# Editing an antibody Fv against acylphosphatase

The target was an acylphosphatase from Enterobacteriaceae, a small enzyme that hydrolyzes acyl phosphates. The site spanned an exposed helix, a neighboring strand and nearby loops.

Target sequence: MEKCVICWVYGQVQGVGFRYFTQQEAGRLGLRGYAMNLDDGSVEVVACGNDERVEKLLAWLKAARPAQRSG

Starting Fv: VH: EVQLVQSGPELKKPGASVKVSCKASGYLSPADDINWVRQAPGQGLEWMGWIDVGTGKPTYADDFKGRFVFSLDTSVSTAYLQISSLKAEDTAVYYCERLARDPNWGQGTLVTVSS VL: DIQVTQSPSSLSASVGDRVTITCITSTDTGNYLNWYQQKPGKVPKLLISGADYLQPGVPSRFSGSGSGTDFTLTISSLQPEDVATYYCLQFDDDTLTFGQGTKVEIK

Modelled complex:
């Protein structure tokens, strides 16, 4: 089953490494999407693809940082 | 599908300015970063800095704070590197690179600074 | 300032040899390190991202390992087409730093 998610990641995440390696992990998982800096200091992450792979990316994002999730 | 095409070689005299363009063949996404990398003749790769396409905010490596300016024109999907007060030691190939899932390098632009 | 020390600066090996190139970084960046190959007159090519993620289309004789400050690129069986200069790139916060490069030749 395919889905798209959007989330906003907070913390010290606007360095080029977080966005780049988030995209690399999404690519490794076969997901479409992006990671983009927003003016409020958060990173907007969009991921689309297989439901299980999207959940793996979300878990990877949570493990990589302690900051709050969107919503 | 996204290719980066850079402007042609430049021959300049010391003290002049140069502006190198880096045009994306498709859409330059607000999520992209454009790196600038210098390689002097016979030398290694040197990271100069990057510009955030979404915010337009540049970040410069310490050695490139001053005479080097990154900019964007998103209406034509083009990033620019401007170098002012050119010196002979600025002679190099200048690359742009898109930091993305499928990283993509421009072909390089040779800037030669010579009396 | 961040320093990335690549060794050796150059090496010469025979076809079929195992080649090992190292990068040592001045700061711990986990696995935020890439490896690039640059053949003469060509643009650099990403081989490995994140210390060990082999990029699609890169021959399996290339591998990467390490974390923290010590990183290794290995070519398990050197081929003539592997003659190039190899660079590591460290991501540290908003700063990227290349190693000085390792020139690989066939003897």
């Amino acid at each position: 089953m395919e889905k798209c998610v959007i989330c906003w990641v907070y913390g010290q995440v606007q360095g080029v490494g977080f966005r780049y390696f988030t995209q690399q992990e999404a690519g490794r998982l076969g997901l479409r999407g992006y990671a983009m800096n927003l003016d409020d200091g958060s990173v907007e992450v969009v991921a689309c693809g297989n439901d299980e792979r999207v959940e793996k990316l979300l878990a990877w994002l949570k493990a990589a940082r302690p900051a709050q999730r969107s919503g | 599908e996204v290719q980066l095409v850079q402007s042609g070689p430049e021959l300049k005299k010391p003290g002049a300015s140069v502006k190198v363009s880096c045009k994306a063949s498709g859409y330059l996404s607000p999520a992209d970063d454009i790196n600038w990398v210098r390689q002097a003749p016979g030398q290694g790769l040197e990271w100069m800095g990057w510009i955030d396409v979404g915010t337009g905010k540049p970040t410069y490596a310490d050695d490139f704070k001053g005479r080097f300016v990154f900019s964007l024109d998103t209406s034509v999907s083009t990033a620019y590197l401007q170098i002012s007060s050119l010196k002979a030691e600025d002679t190099a190939v200048y690359y742009c690179e898109r930091l993305a899932r499928d990283p993509n390098w421009g072909q390089g632009t040779l800037v030669t600074v010579s009396s | 300032d961040i320093q990335v020390t690549q060794s050796p600066s150059s090496l010469s090996a025979s076809v079929g040899d195992r080649v090992t190139i190292t990068c040592i970084t001045s700061t711990d960046t986990g696995n935020y390190l890439n490896w690039y190959q640059q053949k003469p007159g060509k643009v650099p090519k990403l081989l490995i991202s994140g210390a060990d993620y082999l990029q699609p289309g890169v021959p399996s004789r290339f591998s990467g390992s390490g974390s923290g400050t010590d990183f290794t690129l290995t070519i398990s069986s050197l081929q003539p087409e592997d003659v190039a200069t190899y660079y590591c790139l460290q991501f540290d916060d908003d700063t990227l730093t290349f190693g000085q490069g390792t020139k690989v030749e066939i003897k």

All structures and binding changes here were computed, and none was measured at the bench. Numbering is sequential along each chain and follows no antibody scheme. Binder residues carry VH or VL, and unprefixed residues are the target's.

In the starting model, VH lay against Val16, Arg19 and the strand from Tyr34 to Asn37, while its CDR-H3 followed the helix from Tyr20 to Gly27. VL met that helix between Gly17 and Arg28. This Fv was the first working design, meaning the best so far, on which the next variant was built.

## Variant 1

VL Asp92 to Arg reversed a charge in CDR-L3, where the aspartate had no steady target contact. Predicted association was disfavored relative to the working design. The variant could not be placed confidently, so no contacts explained the loss, and it was dropped.

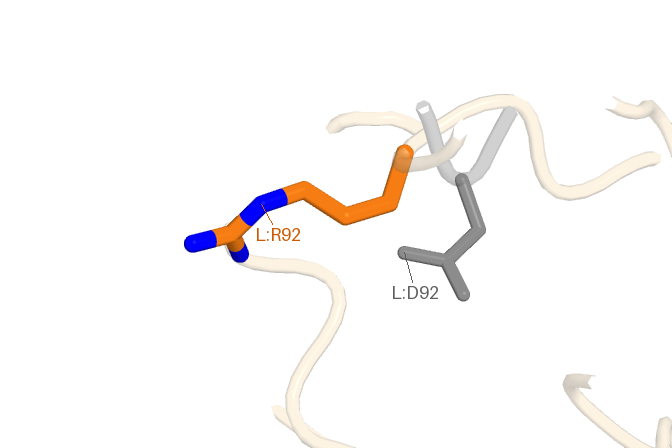
VL Asp92 to Arg on the earlier pose, with the old side chain gray and the new orange; target residues, blue in close-ups, are too distant to appear. Each close-up shows one of several predicted models, with close polar atoms joined by dashes; only those that persist from model to model count as bonds in the text.

## Variant 2

VH Arg101 to Lys came with VL Tyr32 to Arg. The CDR-H3 arginine had rested on Ala26 and Gly27 and hydrogen-bonded with Gln24 and the Leu31 backbone; the CDR-L1 tyrosine had covered Gly17 and Phe21.

In silico, the pair looked like a wash and was not kept. VH Lys101 retained only the Leu31 bond, VL Arg32 met Phe21 and bonded to the Ala64 backbone, and the VH Ala31 backbone bonded to Arg19. New hydrogen bonds may have offset lost packing.

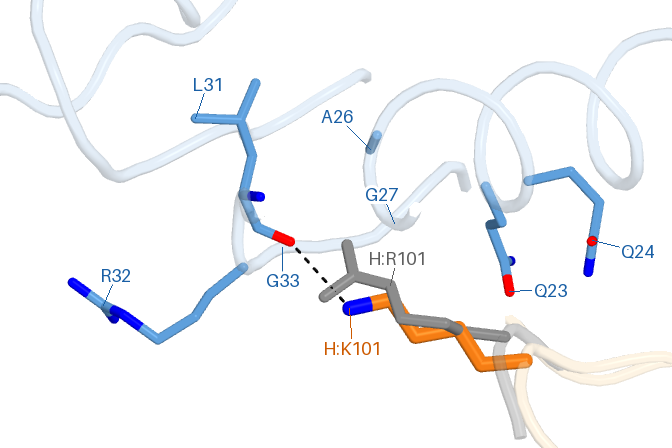
VH Arg101 to Lys, with Gln24, Ala26, Gly27 and Leu31.

## Variant 3

VL Tyr32 to Lys removed the same ring from Gly17 and Phe21. This left the predicted interaction about where it was, and the tyrosine stayed. The lysine still leaned on Phe21, and the VH Ala31 backbone again bonded to Arg19, perhaps making up for the lost Gly17 contact.

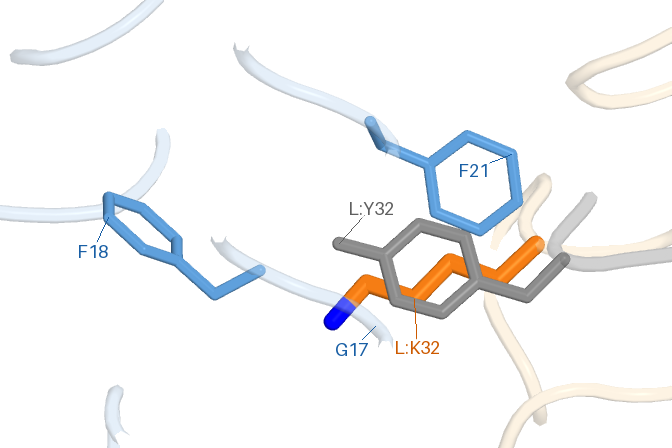
VL Tyr32 to Lys, with Gly17, Phe18 and Phe21.

## Variant 4

Both edits fell in CDR-L1: VL Thr29 to Ile, which had no steady contact, and VL Tyr32 to Trp, over Gly17 and Phe21. Together they raised predicted affinity and entered the working design.

The tryptophan kept both contacts and added Phe18 and Arg65, while VH Arg101 gained a bond to the Gln23 backbone. VL Ile29 stayed off the target. Broader packing by the indole was a plausible reason, although neither edit was tested alone.

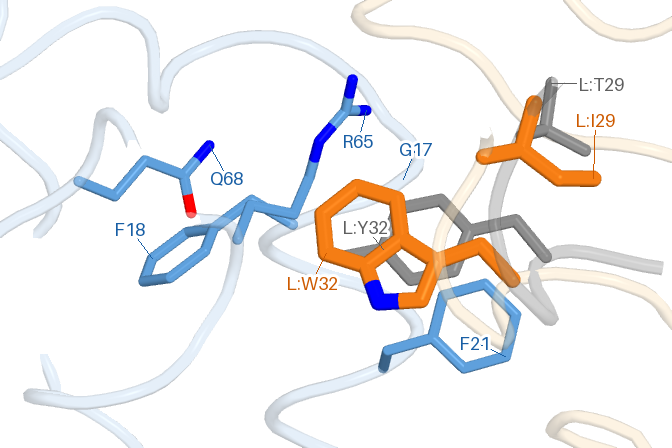
VL Tyr32 to Trp and VL Thr29 to Ile, with Gly17, Phe18, Phe21 and Arg65.

## Variant 5

This variant combined VH Pro30 to Lys, VH Asp52 to Lys, VH Leu99 to Phe and VL Ser49 to Pro. The old residues had, respectively, grazed Met36, bonded to Asn37, rested on Tyr20 and bonded to Gln24.

Modelled association was strongly disfavored, and all were discarded. No reliable pose emerged. A lysine near Arg19 or a proline in the VL framework could have been responsible, but the effects were inseparable.

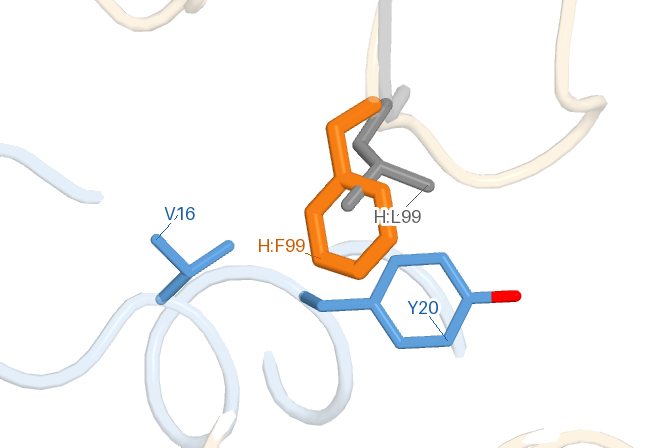
VH Leu99 to Phe, with Val16 and Tyr20.

## Variant 6

The edits were VH Trp50 to Glu, VH Arg101 to Gln, VL Phe91 to Leu and VL Asp92 to Arg. The tryptophan had covered Val16 and Arg19, the arginine had engaged Gln23, Gln24, Gly27 and Leu31, and the phenylalanine had lain against Gly17, Tyr20 and Phe21. The aspartate had no steady partner.

Computationally this looked like an upgrade, and it became the working design. The pose shifted. VH Glu50 kept Val16 and VL Leu91 kept Tyr20 and Phe21, while VH Gln101 only brushed the helix and VL Arg92 grazed Ala64 and Pro66. VH Leu99 gained Val16 and VL Ser49 bonded to Tyr20, though VL Trp32 lost Arg65 and backbone bonds to Val16 and Gln24 disappeared.

Smaller side chains may have let the Fv reseat, with an added acid suiting the surroundings of Arg19. VL Arg92, unfavorable alone, was either tolerated in this setting or outweighed.

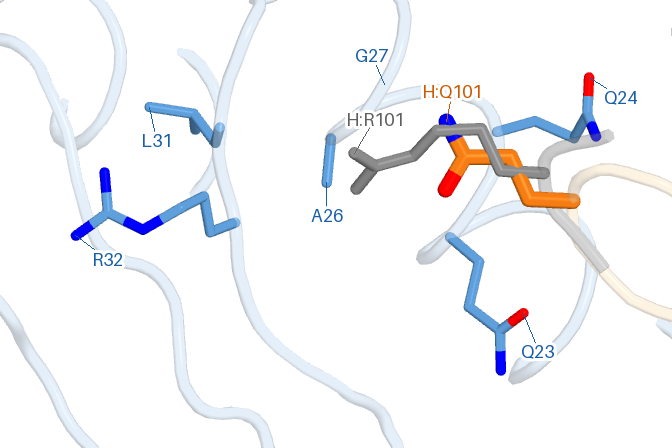
VH Arg101 to Gln, with Gln23, Gln24, Gly27 and Leu31.

## Variant 7

VH Asp52 to Gln altered a CDR-H2 partner of Asn37, and VL Ser49 to Tyr replaced a hydroxyl bonded to Tyr20 and Gln24. The pair left the computed interaction essentially unchanged and was not adopted.

The glutamine preserved both bonding and packing with Asn37, so an amide apparently sufficed at this stage. The tyrosine traded hydrogen bonds for packing against Gln24 and Arg28.

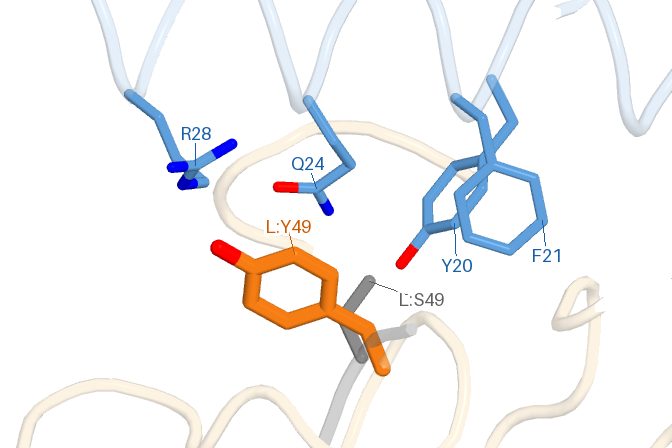
VL Ser49 to Tyr, with Tyr20, Gln24 and Arg28.

## Variant 8

VH Ala100 to Arg and VH Gln101 to Ile changed residues that skimmed the helix around Gln23 and Gln24. With them came VL Tyr53 to Phe, against Arg28, and VL Leu91 to His, against Tyr20 and Phe21.

The set sharply lowered predicted affinity and was dropped. Without a trustworthy pose, crowding by the arginine and a polar ring at a hydrophobic contact remained only guesses.

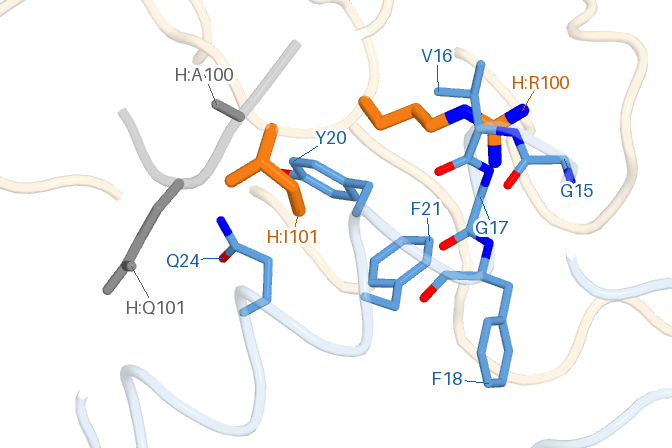
VH Gln101 to Ile and VH Ala100 to Arg on the earlier pose, with Val16, Tyr20, Phe21 and Gln24.

## Variant 9

VL Asn31 to Tyr enlarged a residue that just reached Phe21, and VL Leu91 to Phe restored the original ring beside Tyr20 and Phe21. Predicted association was heavily disfavored, with no dependable placement, and the working design stood.

Phenylalanine had been accommodated in the starting Fv, so the trouble may have been the shifted pose or two large rings competing for room near Phe21.

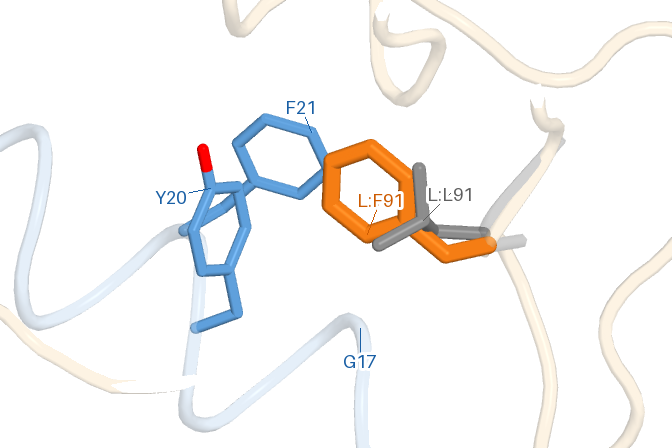
VL Leu91 to Phe on the earlier pose, with Gly17, Tyr20 and Phe21.

## Variant 10

VH Ala31 to Leu added bulk where CDR-H1 met Met36, and VL Leu91 to Ser shortened the side chain on Tyr20 and Phe21. In silico this looked like a major downgrade, and neither was kept. The binding geometry was uncertain, leaving crowding at the strand and lost hydrophobic contact at the helix both possible.

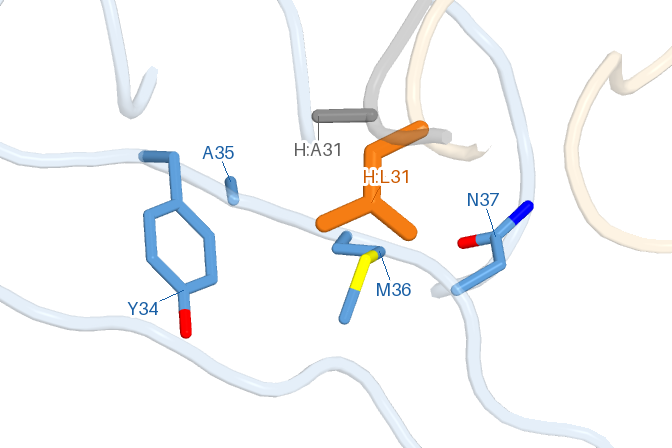
VH Ala31 to Leu on the earlier pose, with Tyr34, Met36 and Asn37.

## Variant 11

VH Gly54 to Asn put a side chain on a CDR-H2 position with no steady contact. It strengthened the predicted interaction and joined the working design.

The asparagine lay against Met36 and hydrogen-bonded to the Asn37 backbone. VH Asp52 gained a salt bridge to Arg19, and VH Pro30 replaced VH Ala31 against Met36. This edit stood alone and earned the credit, probably because a short amide could engage the strand's exposed backbone and settle the loop.

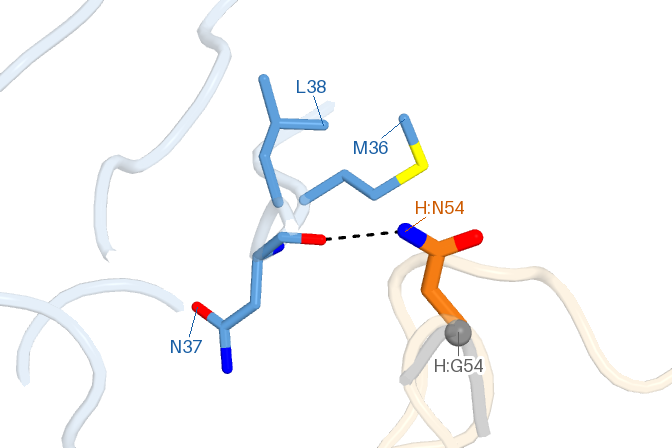
VH Gly54 to Asn, with Met36, Asn37 and Leu38.

## Variant 12

VH Leu99 to Phe, over Val16 and Tyr20, was paired with VL Trp32 to Tyr, over Gly17, Phe18 and Phe21. They lowered modelled affinity substantially and were rejected.

The phenylalanine kept the leucine's partners, while the tyrosine lost Phe18 and took over the Ala64 backbone bond from VL Arg92. Both VL Asn34 and VL Ser49 lost their bonds to Tyr20. Reduced aromatic coverage, disturbance around Tyr20, or both could have accounted for the fall.

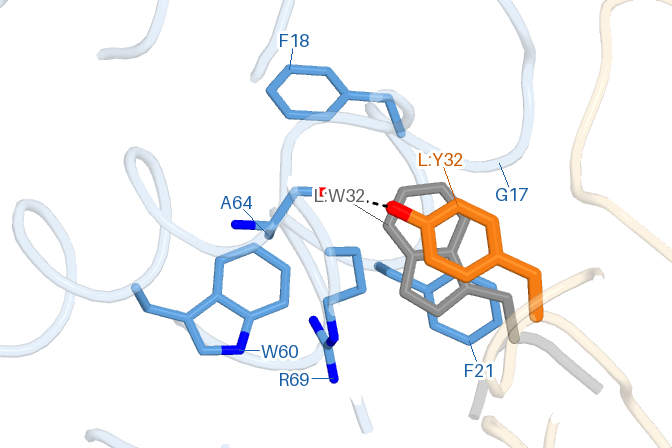
VL Trp32 to Tyr, with Gly17, Phe18, Phe21, Trp60 and Ala64.

## Variant 13

VH Thr55 to Pro changed a residue resting on Asn37, and VL Leu91 to Gly removed the side chain against Tyr20 and Phe21. Computed association was strongly disfavored, so the working design remained.

The proline made no steady contact, and the glycine scarcely reached the helix. VH Asp52 lost its Arg19 salt bridge and Asn37 packing. Both sides of the interface seemed to loosen, despite scattered new contacts elsewhere.

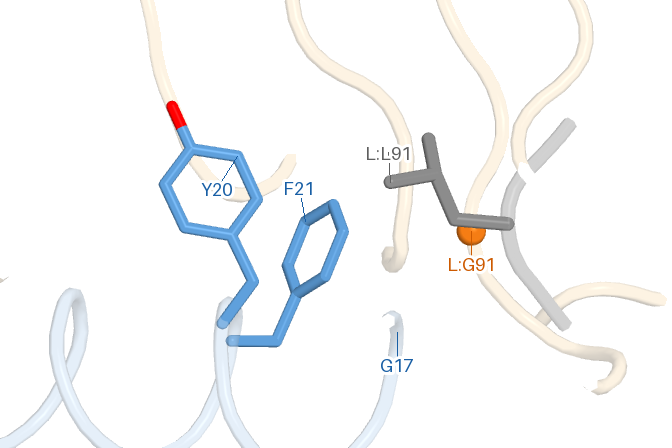
VL Leu91 to Gly, with Gly17, Tyr20 and Phe21.

## Variant 14

VH Asp33 to Glu lengthened the CDR-H1 acid that touched Val16 and paired with Arg19, while VL Tyr53 to Ser trimmed a CDR-L2 ring that by then only grazed Gln24. In the calculation this looked like an upgrade, and both were carried forward.

The glutamate kept both contacts, and the serine had no steady partner. VH Ala100 gained packing against Arg19, while VL Asn34 lost its Tyr20 bond. The longer acid may have improved the salt bridge's geometry, but the contacts did not clearly explain the gain.

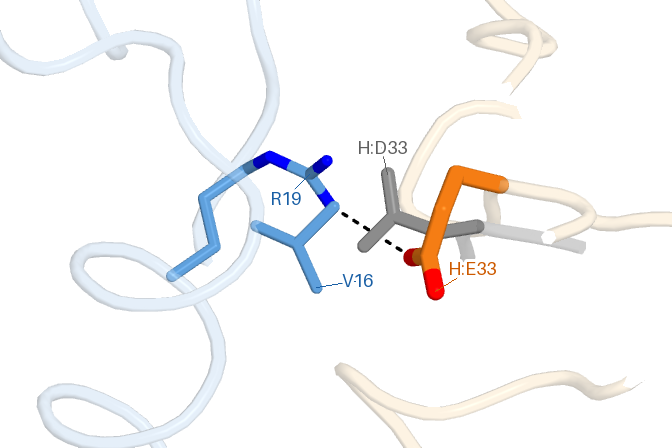
VH Asp33 to Glu, with Val16 and Arg19.

## Variant 15

VH Asp32 to Phe replaced an acid at the fringe of Arg19, and VH Asp52 to Glu lengthened the one that held both Arg19 and Asn37. The pair greatly weakened the predicted interaction and was discarded.

The pose moved, leaving the phenylalanine without steady contact and the glutamate only brushing Arg19 and Asn37. Neighboring VH contacts with Arg19, Met36 and Asn37 also went. An extra methylene may have spoiled a close fit, or removing a charge near Arg19 may have mattered.

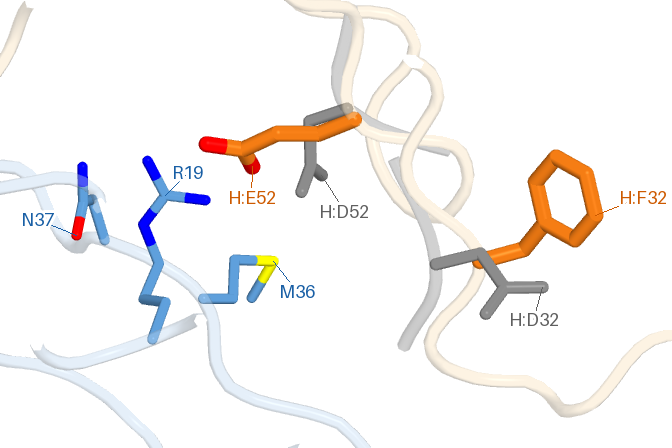
VH Asp52 to Glu and VH Asp32 to Phe, with the old binder laid onto the new pose beside Arg19, Met36 and Asn37.

## Variant 16

This variant carried VH Pro30 to Ala, VH Glu33 to Ser, VL Ser49 to Asp and VL Leu96 to Phe. The proline had touched Met36, the glutamate Val16 and Arg19, the serine Tyr20, and the leucine, lightly, Val16.

The combination lowered predicted affinity steeply and was not kept. VH Ala30 retained Met36, VL Phe96 pressed against Val16, and VL Asp49 engaged Tyr20, Phe21 and Gln24 and formed a salt bridge with Arg28. However, VH Ser33 offered Arg19 only a hydrogen bond, and CDR-H3 lost its packing against Val16 and Arg19. The new VL contacts apparently could not repay those central losses.

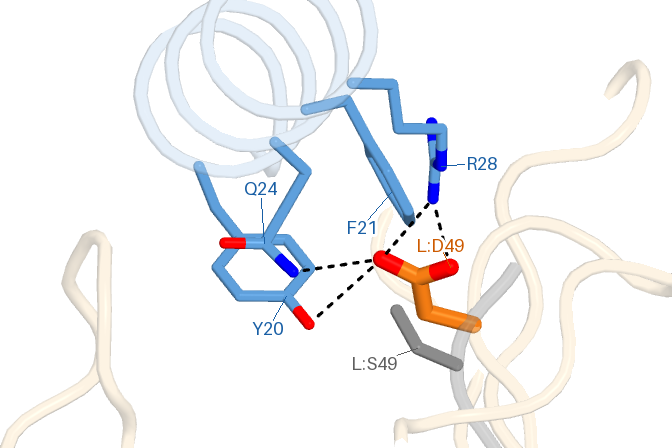
VL Ser49 to Asp, with Tyr20, Phe21, Gln24 and Arg28.

## Variant 17

VH Asp52 to Trp replaced the acid linking Arg19 and Asn37 with an indole. Predicted association was strongly disfavored, and the aspartate stayed. No convincing pose was found, but tryptophan cannot form the salt bridge and was probably too large for the space.

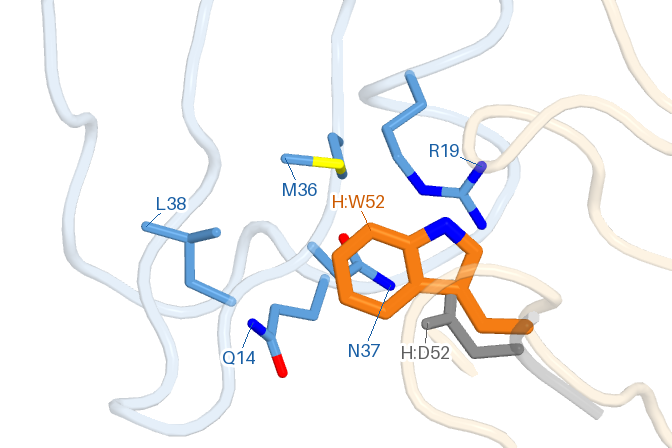
VH Asp52 to Trp on the earlier pose, with Arg19, Met36 and Asn37.

## The final design and what the target wants

Variant 14 was the best overall, with far better predicted binding than the start. It accumulated the edits of variants 4, 6, 11 and 14.

Final Fv: VH: EVQLVQSGPELKKPGASVKVSCKASGYLSPADEINWVRQAPGQGLEWMGEIDVNTGKPTYADDFKGRFVFSLDTSVSTAYLQISSLKAEDTAVYYCERLAQDPNWGQGTLVTVSS VL: DIQVTQSPSSLSASVGDRVTITCITSTDIGNWLNWYQQKPGKVPKLLISGADSLQPGVPSRFSGSGSGTDFTLTISSLQPEDVATYYCLQLRDDTLTFGQGTKVEIK

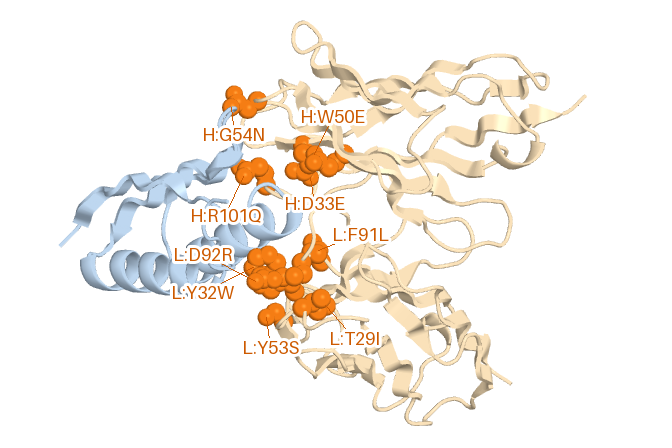
The final complex, with the target pale blue, the binder pale orange and side chains that differ from the start as orange spheres.

The predictions favored acids around Arg19, supplied in the confidently modelled final interface by VH Glu33 and VH Asp52. Glutamine passed at VH 52 in a paired edit, but before that salt bridge had formed. Along the strand they favored compact side chains: VH Asn54 bonding to the Asn37 backbone, VH Thr55 alongside, and VH Pro30 and VH Ala31 against Met36.

On the helix they favored hydrophobic cover, with VL Trp32 across Gly17, Phe18, Phe21 and nearby Trp60, VL Leu91 against Gly17, Tyr20 and Phe21, and VH Leu99 against Val16 and Tyr20. The small hydroxyl of VL Ser49 gave Tyr20 a polar partner.

The clearest thing to avoid was a bulky ring at VH 52. Variants that removed the acid at VH 33, put phenylalanine at VH 99 or replaced VL Leu91 also fared badly in prediction, though always alongside other edits. Overall, the predictions favored keeping Arg19 paired and the helix snugly covered over adding contacts at their expense.